W107, a tryptophan on a β-strand, is the most distinctive residue of this site on the target, a transcription elongation factor of the GreAB family from Bacteroidota. Factors of this family help stalled RNA polymerase resume transcription. Around W107 lay a second strand tryptophan, W69, and a largely nonpolar surface formed by L71, L81, I86, P91, L92, L109 and P110. Charge was found at its margins, with K67 and K114 positive and E28 negative. The binder was a 65-residue minibinder built from helices, and its starting design had no pose that could be modelled with confidence. Structures and outcomes alike were computed by a model, not measured, so whether any of these designs really binds is unknown.

Target sequence: MKPVISNSDYTTLKSLIVNCPQHLKTKEIGQLMDELNKAEVVTDKKLGNDVIKINSLFEAEDMSSKKKWKLMLTLPGEANLKEQKISVFSPLGVALIGFKKGMTIQWALPGGMKKIRIVDVVNE

Starting binder sequence: GEEEEEDDPEEAERYYERFIFLYNVAGNDPEAIREMRRILRILRRRSRRAWRILLRMFNERYGPQ

Here is the predicted structure of the unmutated complex.
Amino acid sequence: MKPVISNSDYTTLKSLIVNCPQHLKTKEIGQLMDELNKAEVVTDKKLGNDVIKINSLFEAEDMSSKKKWKLMLTLPGEANLKEQKISVFSPLGVALIGFKKGMTIQWALPGGMKKIRIVDVVNE
Amino acid sequence: GEEEEEDDPEEAERYYERFIFLYNVAGNDPEAIREMRRILRILRRRSRRAWRILLRMFNERYGPQ
Repeated sequence: MKPVISNSDYTTLKSLIVNCPQHLKTKEIGQLMDELNKAEVVTDKKLGNDVIKINSLFEAEDMSSKKKWKLMLTLPGEANLKEQKISVFSPLGVALIGFKKGMTIQWALPGGMKKIRIVDVVNE
Repeated sequence: GEEEEEDDPEEAERYYERFIFLYNVAGNDPEAIREMRRILRILRRRSRRAWRILLRMFNERYGPQ
């Protein structure tokens, strides 16, 4: 399954990755580049209002613990975990960008399979 | 009280889950990384099994090359 990314977010993310100093590039930044290369890129008007994008407010549920979080996906310089703002370059940010309400994203961790469900997305 | 360190498996589980969340949101955020280290110190005393799992994850991402 591939993410659906707006043209403006695609341009922004590519620029941020290209301009990221090499010593600050993480595995997650490389994964985001790979995801962008596979992404369906659409105009801003064609992106559904239920798709997570830069500056989305969303609610996510950890399917194993049933814990829910309300988070905002932000640019790296705007991240502030005390304000529930996570970077698009974070592992969770990379996993969720371009996916929509109702989708479940999963990956393997040493403690077991981790599944996160996108419960709600609010875009302005 | 006197149960907090050895007889509170629910607290150890809460720390484990807090760590997993931070692991997935931290990136290079130094405050989040510092909190993960704090959780590792706590779990070393409270759940050696959880501590070993999380330490391996932490070192794979943030440990020496």

### Trial 1: R to Q at position 61

A mutation was made in the binder's third helix, R to Q at position 61, and the predicted outcome for binding was an improvement. Q61 was modelled with a hydrogen bond to the target's E28. The earlier position of R61 was uncertain, so the two could not be compared contact by contact. Arginine might also be expected to suit an acidic partner, so charge alone does not explain the gain. Q61 was carried forward.

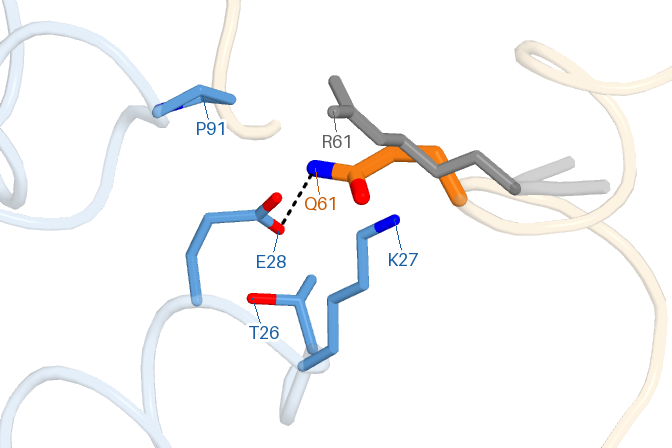
R to Q at position 61, with the old side chain in gray, the new one in orange and target residues T26, K27, E28 and P91 in blue. Throughout, dashed lines are the polar contacts of just the one model drawn; the text follows the consensus of the predictions, so the two can differ.

### Trial 2: M to A at position 57

With M to A at position 57 introduced, the predicted affinity of the binder for the target fell. M57, on the third helix, had rested against the target's L109 and P110. The variant's pose was too uncertain to show what A57 touched. Alanine is much smaller than methionine, so a loss of nonpolar contact is a likely reason. M57 was kept.

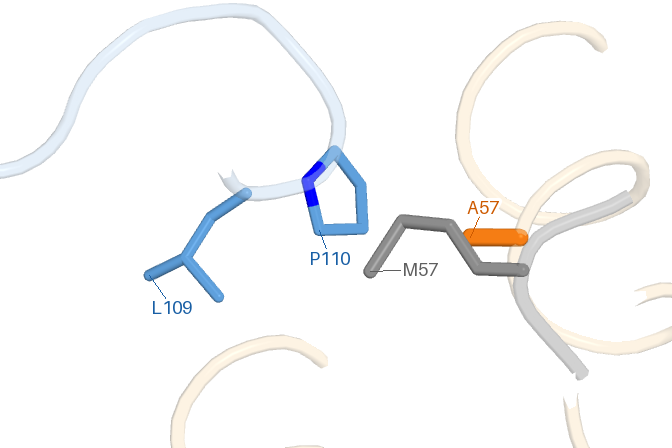
M to A at position 57, shown with target residues L109 and P110.

### Trial 3: V to F at position 25

In the V to F variant at position 25, the binder's predicted hold on the target was far weaker. V25, on the first helix, had sat among L81, I86 and L92 of the target, a wholly nonpolar setting. Phenylalanine is nonpolar too, so its greater bulk is the likelier problem, although no reliable pose was available to confirm it. V25 stayed.

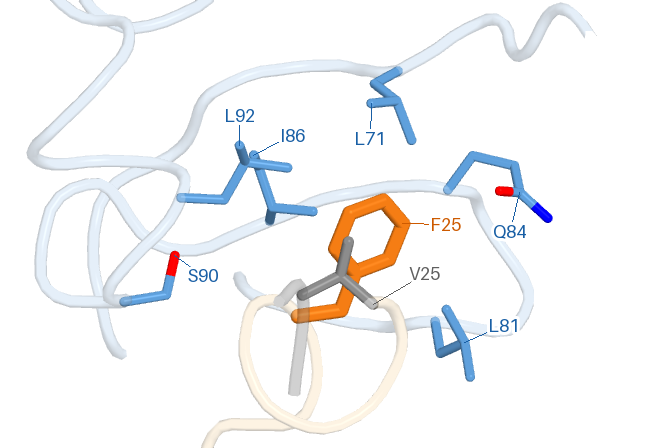
V to F at position 25, shown with target residues L71, L81, Q84, I86, S90 and L92.

### Trial 4: Q to E at position 61

The mutation was Q to E at position 61, and predicted affinity diminished relative to the best design so far. Q61 had formed a hydrogen bond with the target's E28. A glutamate there would set one negative charge near another, which probably accounts for the loss, though the variant's own pose was not confidently modelled. Q61 was retained.

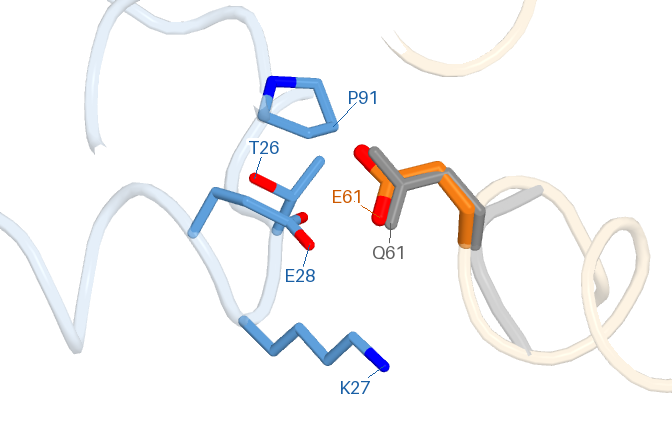
Q to E at position 61, with the variant laid onto the earlier design's pose and target residues T26, K27, E28 and P91 drawn.

### Trial 5: N to H at position 28

The mutation modelled here was N to H at position 28, in the loop after the first helix, and it appeared to leave predicted binding roughly unaffected. N28 had made no lasting contact with the target, whereas H28 lay against the target's L24. The added contact evidently brought little predicted benefit. The best design so far kept N28.

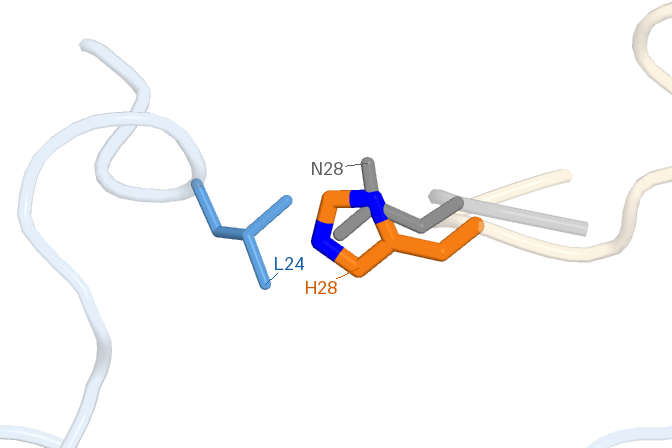
N to H at position 28, shown with target residue L24.

### Trial 6: N to K at position 24

The binder with N to K at position 24 was predicted to bind the target less avidly than the best design so far. N24, on the first helix, had touched P91 and W107 of the target, formed a hydrogen bond with W107, and paired backbone to backbone with L92. The contacts of K24 could not be modelled reliably. A positive charge probably suits this mostly nonpolar patch poorly. N24 remained in place.

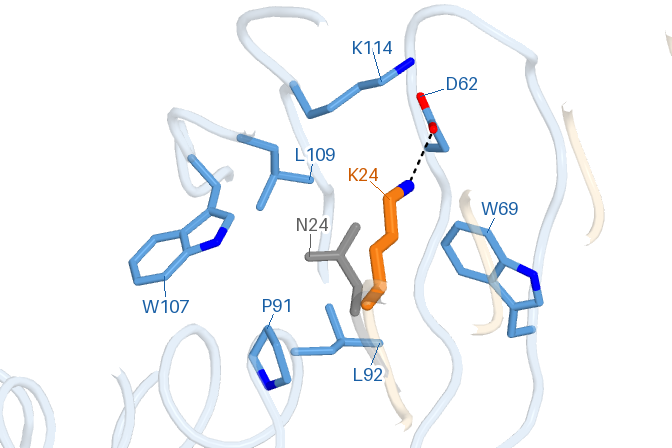
N to K at position 24, shown with target residues D62, W69, P91, L92, W107, L109 and K114.

### Trial 7: N to M at position 24

A second mutation was made at the same position, N to M at position 24, and the predicted outcome for binding was a large improvement. M24 kept the backbone hydrogen bond with L92 but gave up the one N24 had made with W107. In exchange, it lay against W69, W107 and K114 of the target. Elsewhere, the binder's R56 came to rest on P110. Methionine's longer, nonpolar side chain probably suits the two tryptophans better than asparagine's short, polar one. M24 was carried forward.

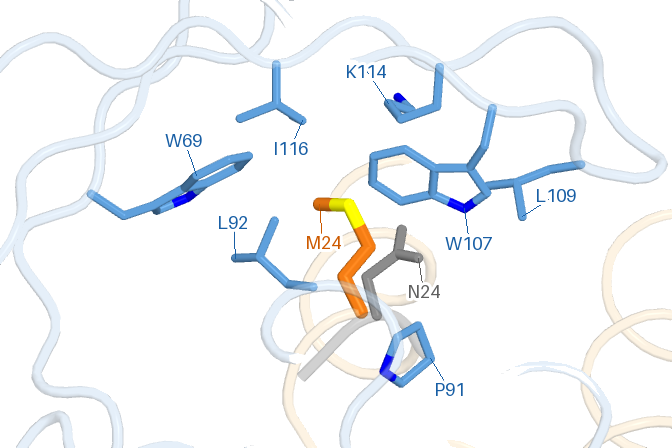
N to M at position 24, shown with target residues W69, P91, L92, W107, L109, K114 and I116.

### Trial 8: Y to K at position 23

With Y to K at position 23 introduced, the predicted affinity of the binder for the target fell. Y23, on the first helix, had lain against the target's P91, and K23 kept only a faint touch there. Two contacts were also lost nearby: the salt bridge from the binder's E17 to the target's K67, and that of M24 with K114. Lysine offers no aromatic ring to set against the proline, a plausible part of the reason. Y23 was kept.

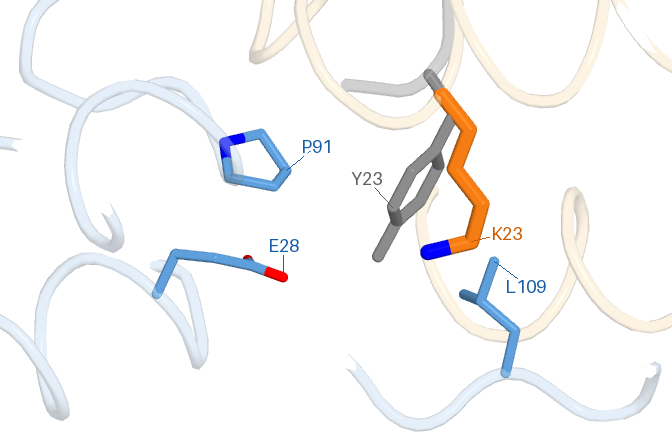
Y to K at position 23, shown with target residues E28, P91 and L109.

### Trial 9: Q to W at position 61

In the Q to W variant at position 61, the binder's predicted hold on the target was far weaker. Both side chains met E28 and P91 only lightly, so tryptophan's extra size gained nothing at the position itself. Elsewhere, the binder's F21 gained contact with L71, but E17 lost its salt bridge with K67 and came close to D62, another acidic residue of the target. That exchange of attraction for repulsion may explain some of the drop. Q61 stayed.

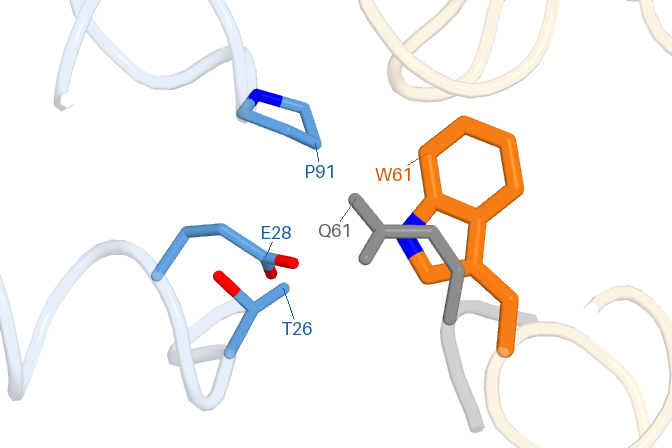
Q to W at position 61, shown with target residues T26, E28 and P91.

### Trial 10: Q to R at position 61

The mutation was Q to R at position 61, restoring the starting residue, now alongside M24. Predicted affinity diminished relative to the best design so far. Locally, R61 looked stronger, with a salt bridge to E28 and contact with P91 where Q61 had touched both only lightly. As with tryptophan, however, E17 lost its salt bridge with K67 and approached D62. That loss may have outweighed the local gain. Q61 was retained.

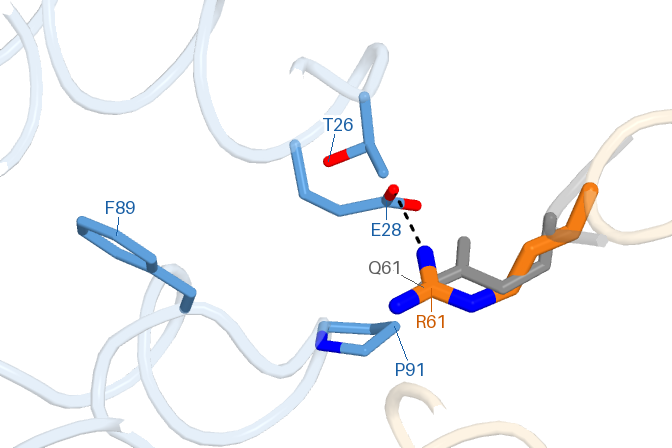
Q to R at position 61, shown with target residues T26, E28, F89 and P91.

### Trial 11: M to Y at position 24

The mutation modelled here was M to Y at position 24, and it appeared to impair predicted binding severely. Y24 kept every contact of M24, namely W69, W107, K114 and the backbone hydrogen bond with L92, and added L109. F21 also gained contact with L71. The contacts therefore do not explain the result. M24 remained in place.

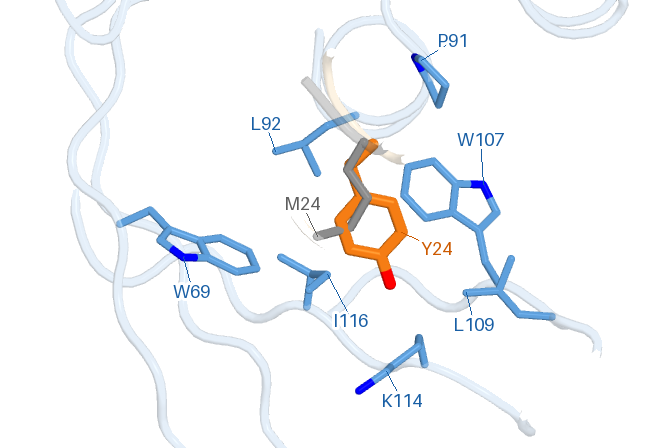
M to Y at position 24, shown with target residues W69, P91, L92, W107, L109, K114 and I116.

### Trial 12: A to P at position 32

The binder with A to P at position 32 was predicted to bind the target more avidly than the best design so far. A32, on the second helix, had only grazed the target's L81, while P32 rested firmly against it. The side chain of N28 also gained a hydrogen bond to the backbone of L24, while R56 lost its contact with P110. Proline offers more nonpolar surface than alanine, which probably helped beside a leucine. P32 was carried forward.

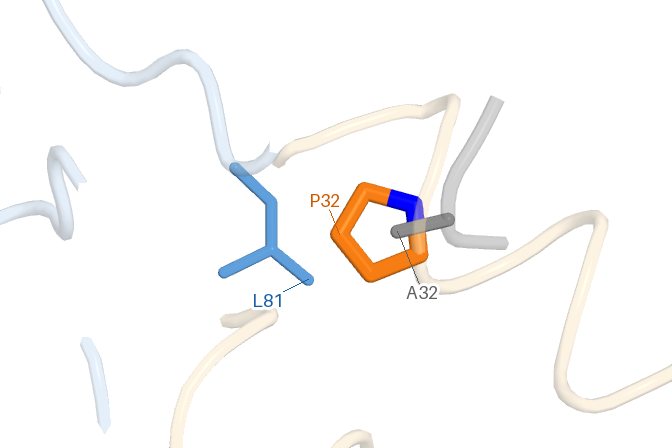
A to P at position 32, shown with target residue L81.

### Trial 13: A to S at position 26

A mutation was made near the end of the first helix, A to S at position 26, and the predicted outcome for binding was a decline. Alanine and serine alike touched only the target's S90, and lightly. No other contact changed, so the model's contacts leave the decline unexplained. A26 was kept.

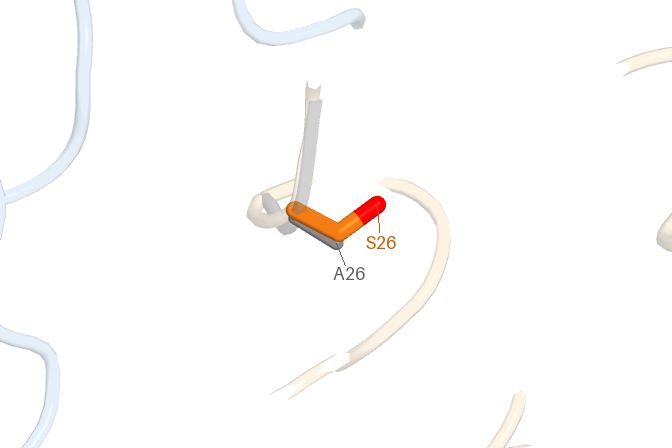
A to S at position 26, where no target residue is close enough to be drawn.

### Trial 14: M to L at position 57

With M to L at position 57 introduced, the predicted affinity of the binder for the target held roughly steady. M57 had rested against L109 and P110, and L57 kept only P110. Leucine is also nonpolar and of similar size, which probably explains why so little changed. The best design so far kept M57.

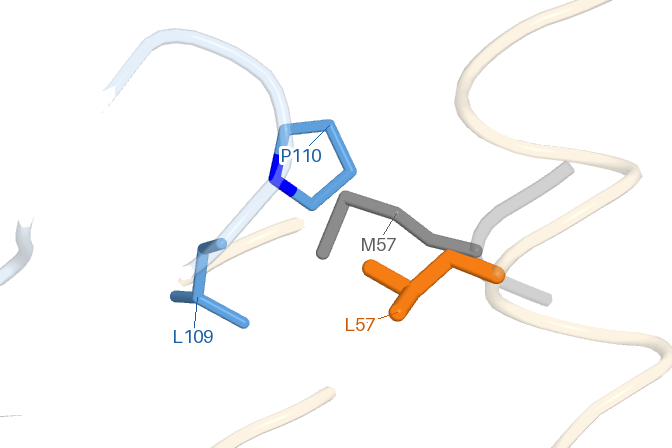
M to L at position 57, shown with target residues L109 and P110.

### Trial 15: M to W at position 24

In the M to W variant at position 24, the binder's predicted hold on the target was weaker. M24 had by now reached W69, W107, K114 and I116. W24 lost W69, gained L92 and L109, and kept the others along with the backbone hydrogen bond to L92. With so much contact preserved, the bulk of the ring system is only a possible reason. M24 stayed.

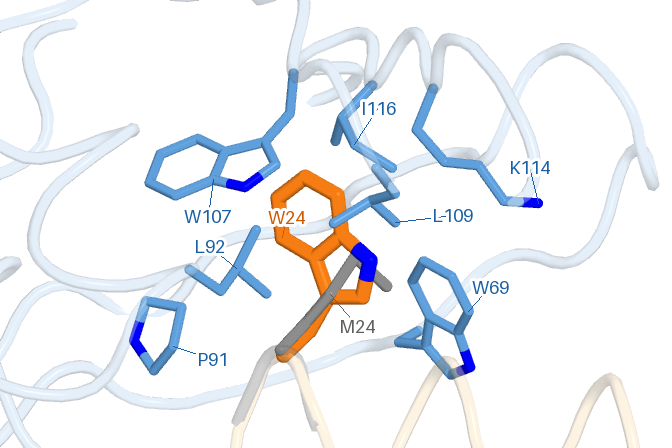
M to W at position 24, shown with target residues W69, P91, L92, W107, L109, K114 and I116.

### Trial 16: A to Y at position 26

The mutation was A to Y at position 26, and predicted affinity diminished greatly relative to the best design so far. Y26 formed a hydrogen bond with E28 and lay against P91, and V25 gained contact with L92. Yet the hydrogen bond from N28 to the backbone of L24 disappeared, as did the contact between P32 and L81. The large side chain may have disturbed that neighboring region. A26 was retained.

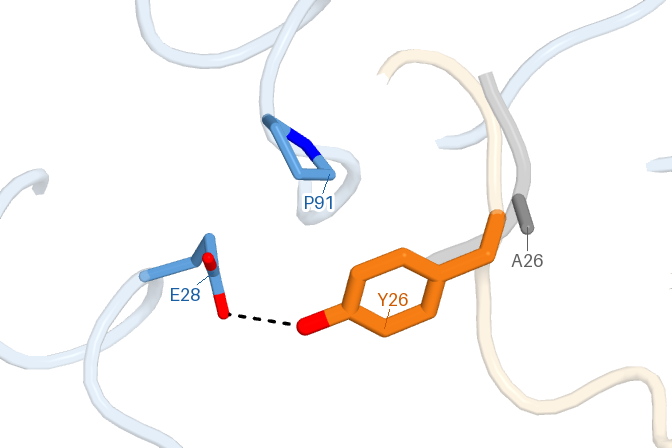
A to Y at position 26, shown with target residues E28 and P91.

### Trial 17: I to M at position 20

The mutation modelled here was I to M at position 20, and it appeared to leave predicted binding roughly unaffected. I20, on the first helix, had rested against the target's L109, while M20 touched it only slightly. Both side chains are nonpolar, which may be why the exchange mattered little. The best design so far kept I20.

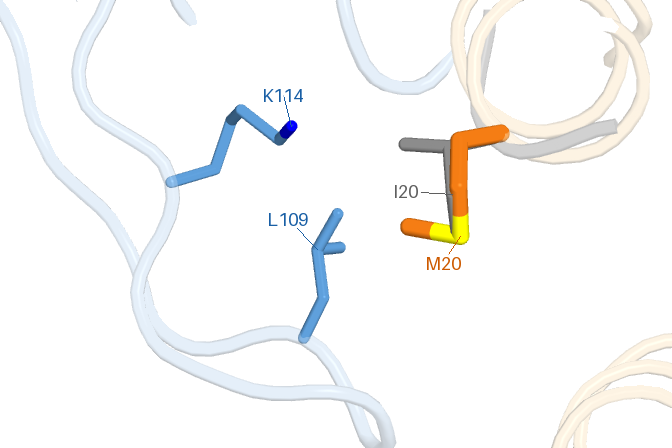
I to M at position 20, shown with target residues L109 and K114.

### Trial 18: A to D at position 26

The binder with A to D at position 26 was predicted to bind the target less avidly than the best design so far. D26 made only slight contact with S90 and P91. As with tyrosine, the N28 hydrogen bond to L24 and the P32 contact with L81 were lost, and these losses may account for the decline. A26 remained in place.

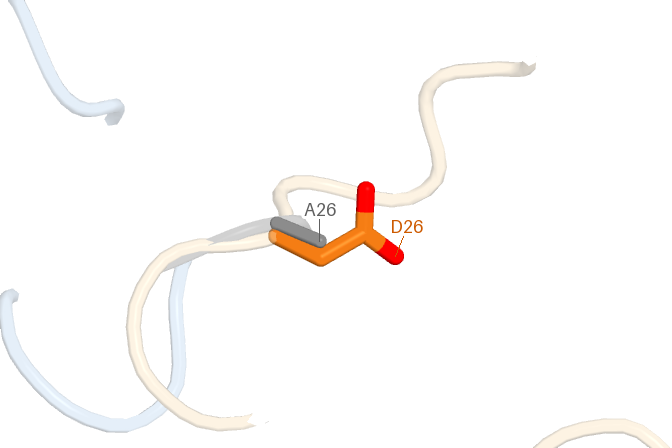
A to D at position 26, where no target residue is close enough to be drawn.

### Trial 19: M to L at position 24

A mutation was made on the first helix, M to L at position 24, and the predicted outcome for binding was roughly no change. L24 of the binder kept W107 and the backbone hydrogen bond with the target's L92, but lost W69, K114 and I116. Meanwhile, E17 formed a salt bridge with K114, and I20 came to rest on the same lysine. These gains may have offset the losses. M24 was kept.

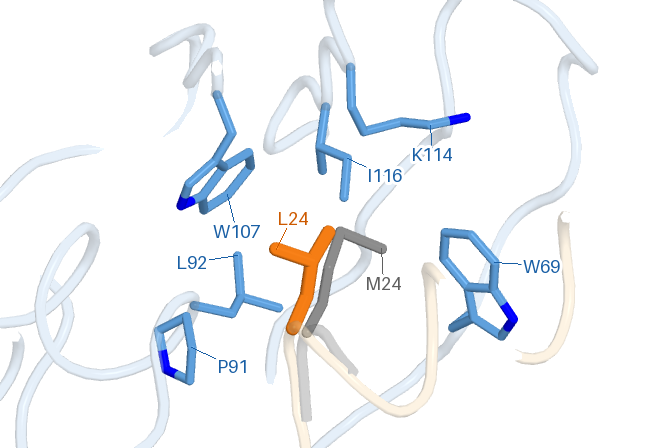
M to L at position 24, shown with target residues W69, P91, L92, W107, K114 and I116.

### Final design

The overall best was the design reached in trial 12, carrying Q61, M24 and P32. It was predicted to bind far better than the start, with a confidently modelled interface.

Final binder sequence: GEEEEEDDPEEAERYYERFIFLYMVAGNDPEPIREMRRILRILRRRSRRAWRILLRMFNEQYGPQ

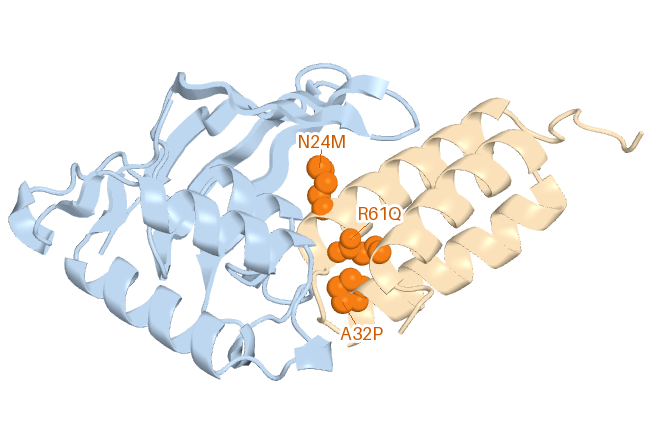
The whole final complex, with the target in pale blue, the binder in pale orange and the side chains that differ from the start as orange spheres.

### What this target wants from a binder

The predictions favor a nonpolar first helix laid against the target's tryptophans. Position 24 was central: methionine and leucine did about equally well beside W107, whereas asparagine, lysine, tyrosine and tryptophan all did worse. Contact count was a poor guide there, since tyrosine touched more and fared far worse. Nearby, valine was favored over phenylalanine at position 25, tyrosine over lysine at position 23, and either isoleucine or methionine at position 20.

Position 26 called for alanine. Serine, aspartate and tyrosine all lowered predicted binding, though the contacts did not explain the serine result. At position 32, proline was favored over alanine against L81, and at position 28 asparagine and histidine were about equal.

On the third helix, position 57 favored methionine or leucine over alanine, beside L109 and P110. Position 61, near E28, favored neutral, polar glutamine over glutamate, arginine and tryptophan. The arginine result is a reminder that a new salt bridge may not pay if another, here between the binder's E17 and the target's K67, is lost. Overall, the predictions advise against charge at position 24, bulk at positions 25 and 26, and negative charge facing E28.